Editing an antibody Fv against D-sedoheptulose-7-phosphate isomerase

The target is D-sedoheptulose-7-phosphate isomerase, a bacterial enzyme. The site is a largely helical surface bordered by loops, rich in charged side chains, with exposed backbone and a small aromatic patch. Every structure and outcome described here comes from a model's prediction, and none from experiment.

Target sequence: MLSCGNGGSHCDAMHFAEELTGRYRENRPGYPAIAISDVSHISCVGNDFGYDHIFSRYVEAVGREGDVLLGISTSGNSGNVIKAIEAAREKGMKVITLTGKDGGKMAGTADIEIRVPHFGYADRIQEIHIKVIHILIQLIEKEMAK

Starting design: VH: QVQLKQSDAELVKPGASVKISCKASGYTFTNYLMHWVKQKPEQGLDWIGYILPSNGGAKYNEKFKDKVTLTADKSSSTASMHLNSLTSEDSAVYFCKRRSPKTSYWGQGTTLTVSS VL: DILMTQSHKFMSTSVGDRVSITCKASQDLYIYLAWYQQKPGRSPKVLIYSATNRHTGVPDRFTGSGSGTDFTLTISNVQSEDLTDYFCQQTYPLQDTFGVGTKLELK

Predicted complex (target, then binder):
């Protein structure tokens, strides 16, 4: 799995990946996940091609058909997350999104969208997003234990 | 290899409805968007919209949103475009296409003729 | 919505000449632009993807250039089979918006 997001949603993307590769609750084998967070990559792509491309360039290089992208944006309008979804689609990946408000430009672009319909500040949306992340990890662990 | 096979040409009367189909093979149908494009001889190519076959979600060019309905049948790997309330302005060649990073795969085209 | 403008609907040339077809986008596309060739009665074929990359099997005489809003397809040493239609297409953000096309004709 690949995960991406900006600011607090970047922390959520990293949290998702580390709880799969590392540990959530019970000890179990590490599961494959990568947050798009390599500072050298982000710096290079941001400087040479623009910040809108930092996630999509990684998806282009690393993504394979059948892989899953988790895209996180509280507004649903994060340009670089939208471009990652587009890159994922061209590579035949599945897409899950965590969004807020009305889903923004990301609405209707994912195989599965989990939207927090809150129009205030992003912190309340992110509080729900981290709960959703823990639920997703618990469900993944249950399915993988079979 | 990726192949998109479209339904045969249609000759229809004004006011009728028509369905144009596109059968996909050679790839996982539910993993990719299916785009639709209109081509009139004196005008170039107009993007109509796309459908995501995995959940049936579609996006439409505003120009076509009241004219066109897109559907997909996962069991037959077939995308379909429904056009309603046909007029002579709808006479065109219609293509389905699938994108990839280095190219696009096109159906052979379906000619629709709306004539009284 | 993004508008794609090809300034010339028709261009006249001779075999062996060098011709440049232009395409302008109403918004910054970065490199998300493709060039297509279409012969009468056939589906479009990709010549150039990502603004500058030739698709497999496309002759070296076809060159894509530009980025952002201004893009050019250049055909060096025009051949008789090149006298057909050329379209630019943008793929950002997953809309397949096309230019109106440029028909290359014998002078």
């Amino acid at each position: 799995m690949l995960s991406c997001g900006n600011g607090g949603s970047h922390c959520d993307a990293m949290h998702f990946a580390e709880e799969l590769t590392g540990r959530y609750r019970e000890n179990r084998p590490g599961y494959p996940a990568i947050a798009i967070s390599d500072v050298s990559h982000i710096s290079c792509v941001g400087n040479d091609f623009g910040y809108d491309h930092i996630f999509s360039r990684y998806v282009e290089a690393v993504g394979r058909e059948g892989d899953v992208l988790l895209g996180i944006s509280t507004s649903g309008n994060s340009g670089n997350v939208i471009k990652a979804i587009e890159a994922a689609r061209e590579k035949g990946m599945k897409v899950i999104t965590l969004t807020g408000k009305d889903g923004g430009k990301m609405a209707g672009t994912a195989d599965i969208e989990i939207r927090v319909p809150h129009f205030g500040y992003a912190d309340r949306i992110q509080e729900i997003h981290i709960k959703v992340i823990h639920i997703l990890i618990q469900l993944i662990e249950k399915e993988m234990a079979k | 290899q990726v192949q998109l096979k479209q339904s045969d040409a249609e000759l229809v009367k004004p006011g009728a409805s028509v369905k144009i189909s596109c059968k996909a093979s050679g790839y996982t149908f539910t993993n990719y968007l299916m785009h639709w494009v209109k081509q009139k001889p004196e005008q170039g190519l107009d993007w109509i919209g796309y459908i995501l076959p995995s959940n049936g979600g579609a996006k439409y060019n505003e120009k076509f949103k009241d004219k066109v309905t897109l559907t997909a049948d996962k069991s037959s790997s077939t995308a379909s475009m429904h056009l309603n309330s046909l007029t002579s302005e709808d006479s065109a060649v219609y293509f389905c296409k699938r994108r990839s990073p280095k190219t696009s795969y096109w159906g052979q085209g379906t000619t629709l003729t709306v004539s009284s | 919505d993004i508008l794609m403008t090809q300034s010339h609907k028709f261009m006249s040339t001779s075999v062996g000449d060098r011709v440049s077809i232009t395409c302008k986008a109403s918004q910054d596309l970065y490199i998300y632009l493709a060039w297509y060739q279409q012969k009468p009665g056939r589906s479009p074929k990709v010549l150039i993807y990502s603004a500058t990359n030739r698709h497999t099997g496309v002759p070296d005489r076809f060159t894509g250039s530009g980025s952002g809003t201004d893009f050019t397809l250049t055909i060096s040493n025009v051949q008789s089979e090149d006298l057909t239609d050329y379209f630019c297409q943008q793929t950002y953000p997953l809309q397949d918006t096309f230019g109106v096309g440029t028909k290359l004709e014998l002078k």

Binder residues are marked HC for heavy chain or LC for light chain, and unmarked residues belong to the target. Numbering runs sequentially along each chain.

The first trial changes HC asparagine 55 to tyrosine. The asparagine, in CDR-H2, hydrogen bonds to the backbone of target Ala110 and Asp111. Set against the starting design, the variant is predicted to be a much weaker binder. No reliable pose emerges, perhaps because the ring is too bulky to sit against this loop.

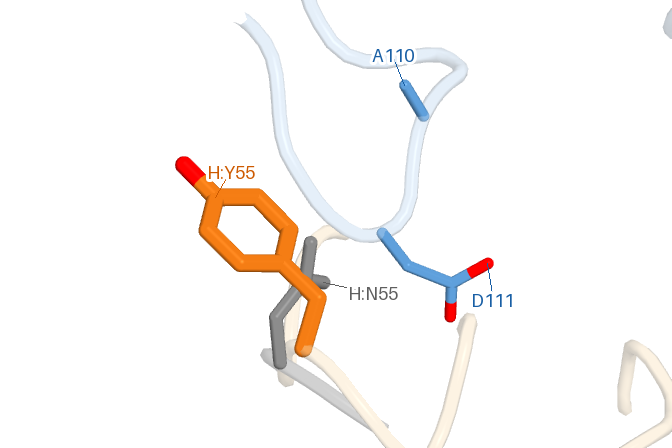
HC asparagine 55 to tyrosine beside Ala110 and Asp111, with the old side chain gray, the new one orange and target residues blue. Here and below, any dashes link polar atoms that lie close in one sampled model; only those that persist from model to model count as bonds in the text.

The second trial changes HC leucine 52 to glycine, at a CDR-H2 position resting against Arg89 and Asp111. For this variant, the modelled interface binds far worse. The binder cannot be placed with confidence, which suggests that the leucine supplies needed packing or that glycine loosens the loop.

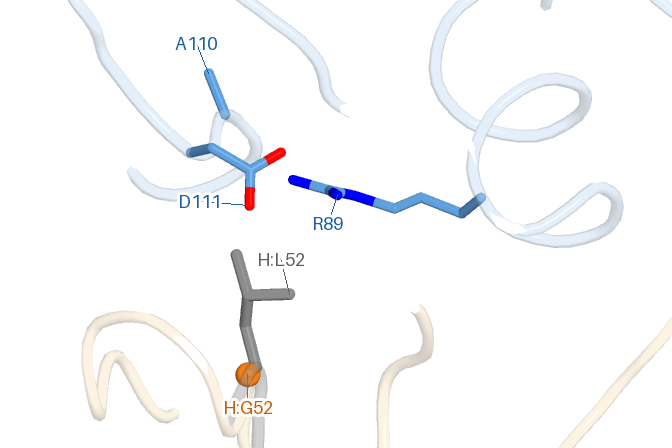
HC leucine 52 to glycine, laid onto the earlier pose, with target Arg89, Ala110 and Asp111.

The third trial combines HC asparagine 31 to glycine with LC tyrosine 92 to aspartate. The asparagine, in CDR-H1, hydrogen bonds to Glu65, Lys94 and the Gly92 backbone, and the tyrosine, in CDR-L3, to Lys83. Following these edits, the binder is expected to bind much less tightly. Its pose is uncertain, and either loss could be responsible.

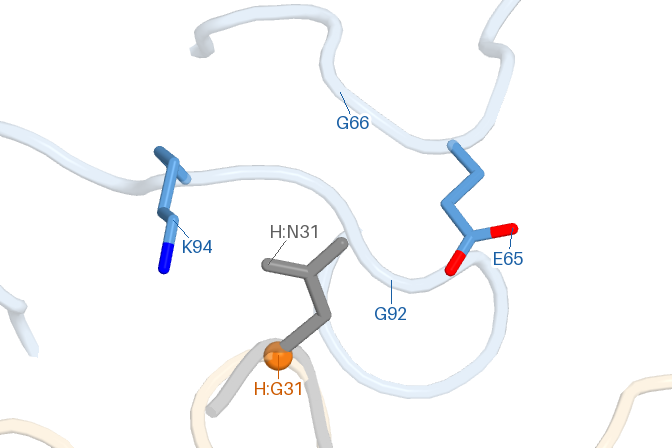
HC asparagine 31 to glycine, with target Glu65, Gly66, Gly92 and Lys94.

The fourth trial pairs HC serine 54 to aspartate with LC tyrosine 30 to glutamine. The CDR-H2 serine hydrogen bonds to Asp111, while the CDR-L1 tyrosine lies against Phe49 and His53. The pair pushes predicted binding sharply downward. No dependable pose remains. Repulsion between aspartates and lost aromatic packing are both plausible, but cannot be separated.

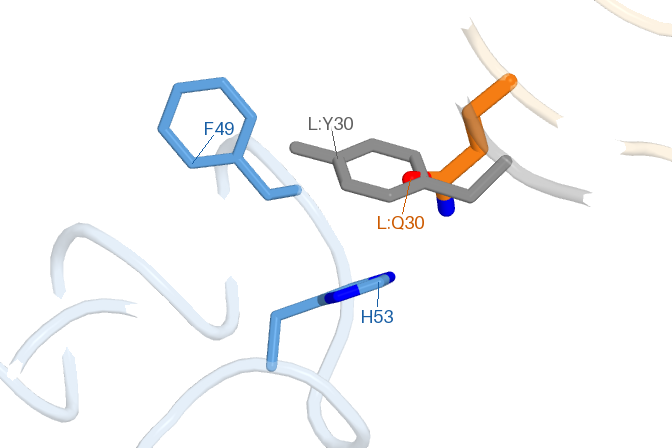
LC tyrosine 30 to glutamine, with target Phe49 and His53.

The fifth trial changes LC leucine 94, which touches Glu86 from CDR-L3, to methionine. The variant is predicted to be about an equivalent binder, so the starting design stays. Methionine reaches Glu86, Arg89 and Thr109, and its backbone hydrogen bonds to Glu86. The cost of ordering a flexible side chain may offset these additions.

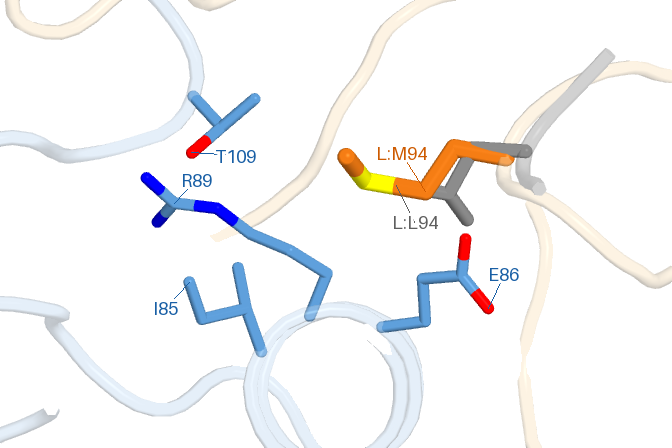
LC leucine 94 to methionine, with target Ile85, Glu86, Arg89 and Thr109.

The sixth trial combines HC glycine 57 to asparagine with LC tyrosine 30 to phenylalanine. The CDR-H2 glycine has no persistent contact, and the tyrosine meets Phe49 and His53. The modelled interface binds better, and this becomes the best design so far. The asparagine hydrogen bonds to the Gly108 backbone, phenylalanine preserves the ring contacts, and HC Thr30 gains a hydrogen bond to Lys94. The added bonds may explain the gain, though neither edit is tested alone.

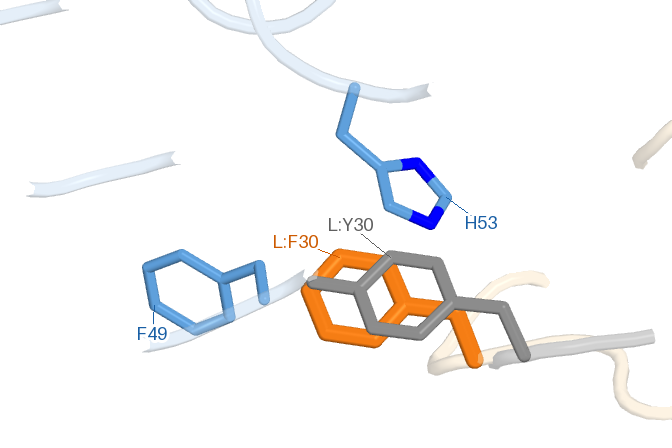
LC tyrosine 30 to phenylalanine, with target Phe49 and His53.

The seventh trial changes HC arginine 99 to tyrosine. This CDR-H3 arginine lies along Glu90 and forms a salt bridge with it. Following the edit, the binder is expected to bind far less tightly than the best design so far. It finds no convincing pose, probably because a rigid ring fits poorly while also removing the charge.

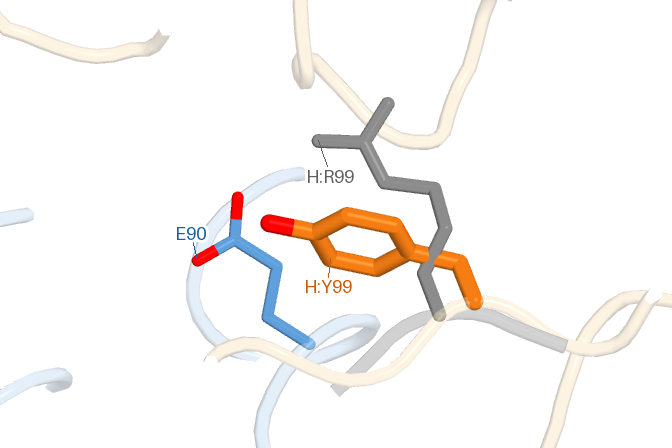
HC arginine 99 to tyrosine, with target Glu90.

The eighth trial changes the same partner of Glu90, HC arginine 99, to glutamine. This pushes computed binding downward. Glutamine still touches Glu90 but cannot pair with its charge, the likely cause. The hydrogen bond from LC Tyr92 to Lys83 and the contact of LC Leu94 with Arg89 also disappear.

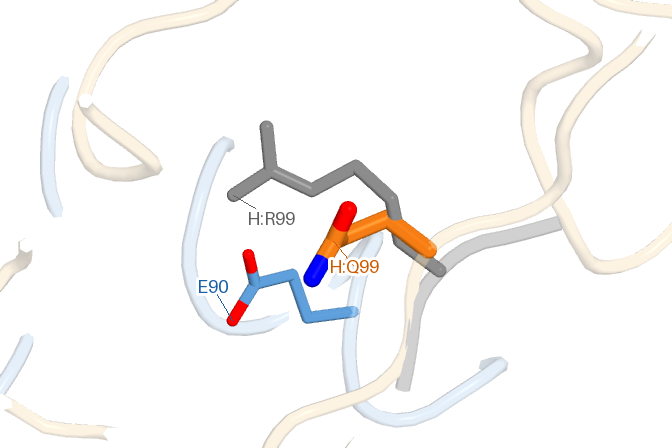
HC arginine 99 to glutamine, with target Glu90.

The ninth trial changes HC asparagine 31, hydrogen bonded to Lys94 and the Gly92 backbone, to isoleucine. Set against the best design so far, the variant is a much weaker binder in the prediction. Its placement is unresolved. A branched hydrocarbon cannot make those bonds and presumably suits this polar spot poorly.

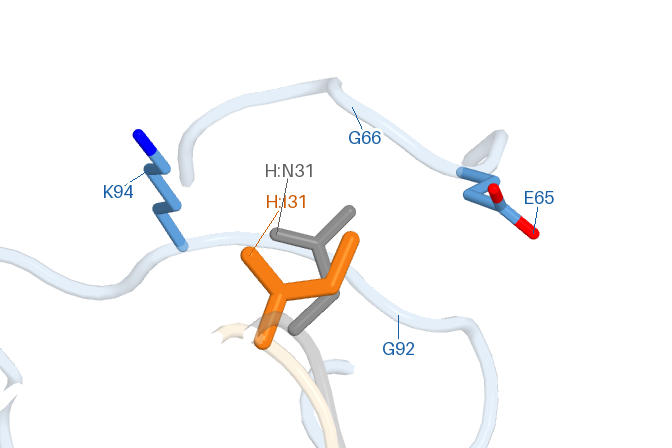
HC asparagine 31 to isoleucine, with target Glu65, Gly66, Gly92 and Lys94.

The tenth trial changes LC proline 93, which only grazes Glu86, to asparagine. The modelled interface binds better, and the edit is carried forward. Asparagine merely brushes Lys83 and Glu86. Neighbouring LC Tyr92 now bonds to Lys83 through its backbone instead of its side chain and leaves Glu86, while LC Phe30 leaves His53. These contacts do not clearly explain the gain, although removing proline may let CDR-L3 settle differently.

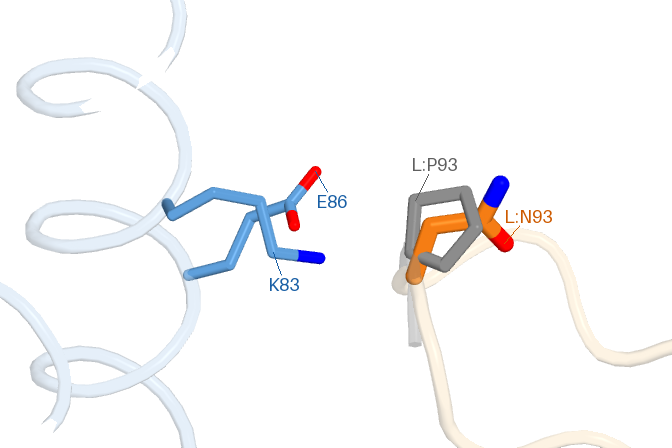
LC proline 93 to asparagine, with target Lys83 and Glu86.

The eleventh trial changes HC asparagine 55, still bonded to the Ala110 and Asp111 backbone, to threonine. The binder is expected to bind about as tightly as the best design so far, and the edit is not kept. Threonine rests on Asp111 without those bonds, and some packing shifts elsewhere. Given the tyrosine result, compact size seems to matter more here than the bonds do.

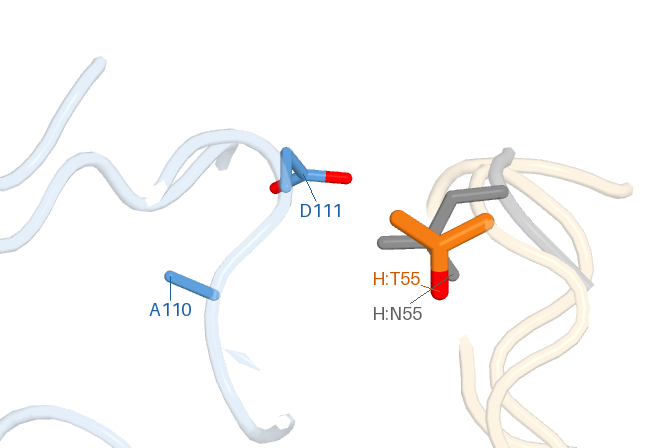
HC asparagine 55 to threonine, with target Ala110 and Asp111.

The twelfth trial changes HC arginine 99, paired with Glu90, to leucine. The edit moves predicted binding downward. Leucine scarcely reaches Glu90, and a new hydrogen bond from HC Lys59 to the Ala107 backbone does not compensate. All three neutral replacements thus point to the value of the salt bridge.

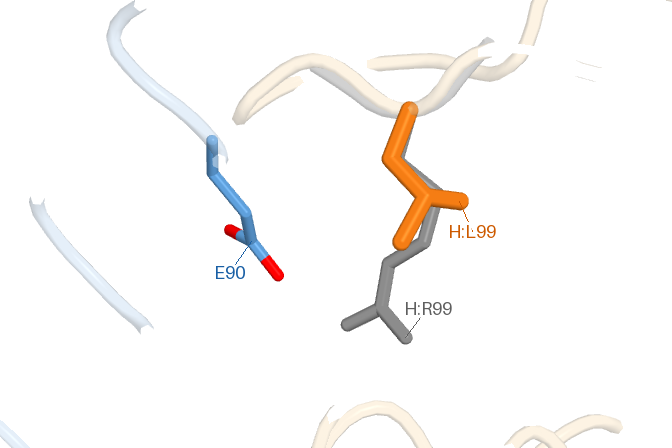
HC arginine 99 to leucine, with target Glu90.

The thirteenth trial changes HC tyrosine 32 to glutamine. This CDR-H1 ring hydrogen bonds to Glu65 and lies against Glu65, Lys91 and Gly92. The variant is predicted to be a far weaker binder. The pose shifts, with glutamine bonding to the Arg89 backbone, HC Thr30 losing its backbone bond to Lys94 and HC Asn31 leaving Gly92. Although new contacts form around Ala107 to Thr109, the ring appears necessary to hold CDR-H1 in place.

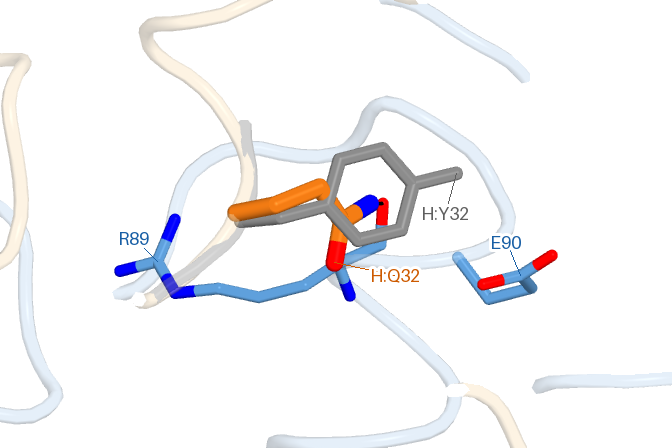
HC tyrosine 32 to glutamine, with the old binder laid onto the new pose beside target Arg89 and Glu90.

The fourteenth trial combines HC leucine 33 to alanine with LC asparagine 93 to leucine. The CDR-H1 leucine leans on Arg89, and the asparagine lightly touches Lys83 and Glu86. The computed interface binds much worse. Alanine makes no lasting contact, while the new leucine remains marginal. Lost packing on Arg89 is a plausible cause, but an effect on CDR-L3 cannot be excluded.

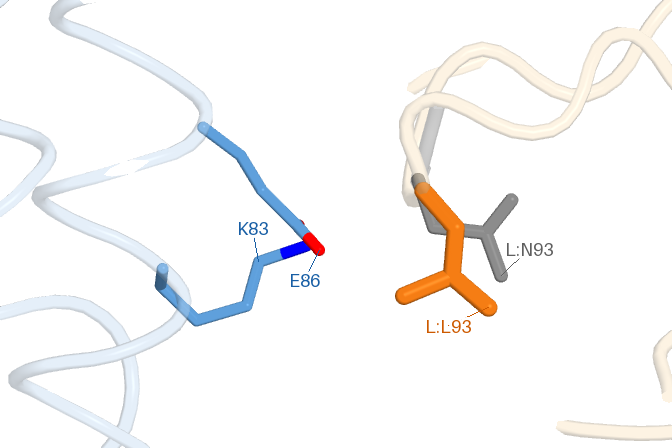
LC asparagine 93 to leucine, with target Lys83 and Glu86.

The fifteenth trial changes LC leucine 94, now against both Glu86 and Arg89, to glycine. Following this edit, the binder is expected to bind less tightly. Glycine offers only a backbone hydrogen bond to Glu86. Since methionine is tolerated, the position probably needs a sizeable nonpolar side chain to cover the carbon stems of these charged residues.

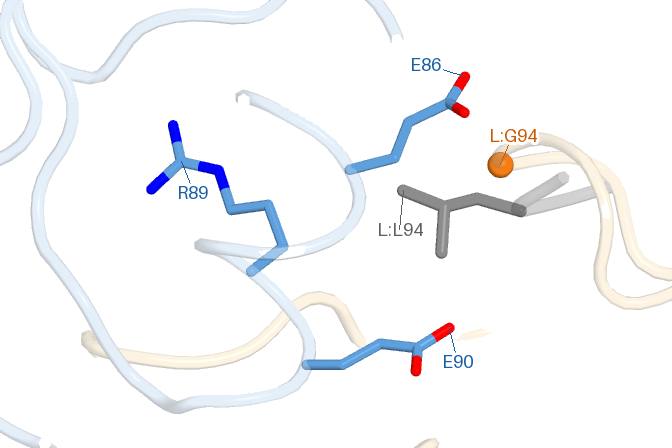
LC leucine 94 to glycine, with target Glu86, Arg89 and Glu90.

The sixteenth trial changes LC tyrosine 32, which now hydrogen bonds to Glu60 from CDR-L1, to lysine. The edit pushes predicted binding upward and is kept. Lysine forms a salt bridge with Glu60, and HC Tyr32 gains contact with Glu90. A positive charge likely suits the Glu60 carboxylate better than a neutral hydroxyl does.

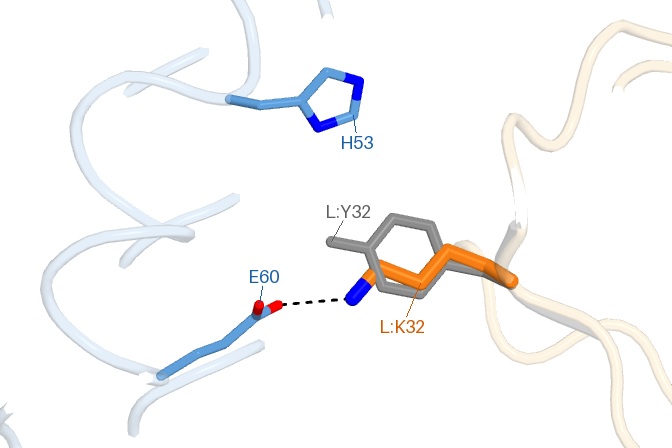
LC tyrosine 32 to lysine, with target His53 and Glu60.

The best design overall carries HC glycine 57 to asparagine, LC tyrosine 30 to phenylalanine, LC proline 93 to asparagine and LC tyrosine 32 to lysine. It is predicted to bind far better than the start, with a confidently modelled interface.

Final design: VH: QVQLKQSDAELVKPGASVKISCKASGYTFTNYLMHWVKQKPEQGLDWIGYILPSNGNAKYNEKFKDKVTLTADKSSSTASMHLNSLTSEDSAVYFCKRRSPKTSYWGQGTTLTVSS VL: DILMTQSHKFMSTSVGDRVSITCKASQDLFIKLAWYQQKPGRSPKVLIYSATNRHTGVPDRFTGSGSGTDFTLTISNVQSEDLTDYFCQQTYNLQDTFGVGTKLELK

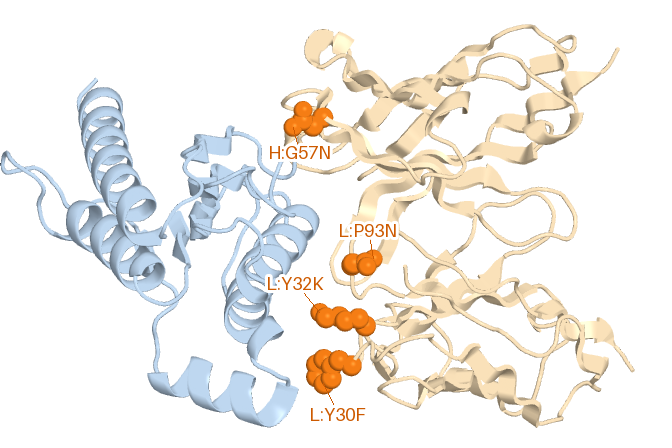
The final complex, with the target pale blue, the binder pale orange and side chains that differ from the start as orange spheres.

The predictions favor positive charges facing the target's glutamates, with HC Arg99 at Glu90 and LC Lys32 at Glu60. Around Glu65, Gly92 and Lys94 they favor polar HC Asn31 beside aromatic HC Tyr32. Near Arg89 they favor nonpolar bulk at HC 52, LC 94 and possibly HC 33. HC 55 does best with a compact side chain, and LC 93 with asparagine in place of proline, while HC Asn57 and LC Phe30 are supported only as a pair. They disfavor a neutral residue at HC 99, a large ring at HC 55, a branched hydrocarbon at HC 31, loss of the ring at HC 32, and glycine where a leucine covers the target.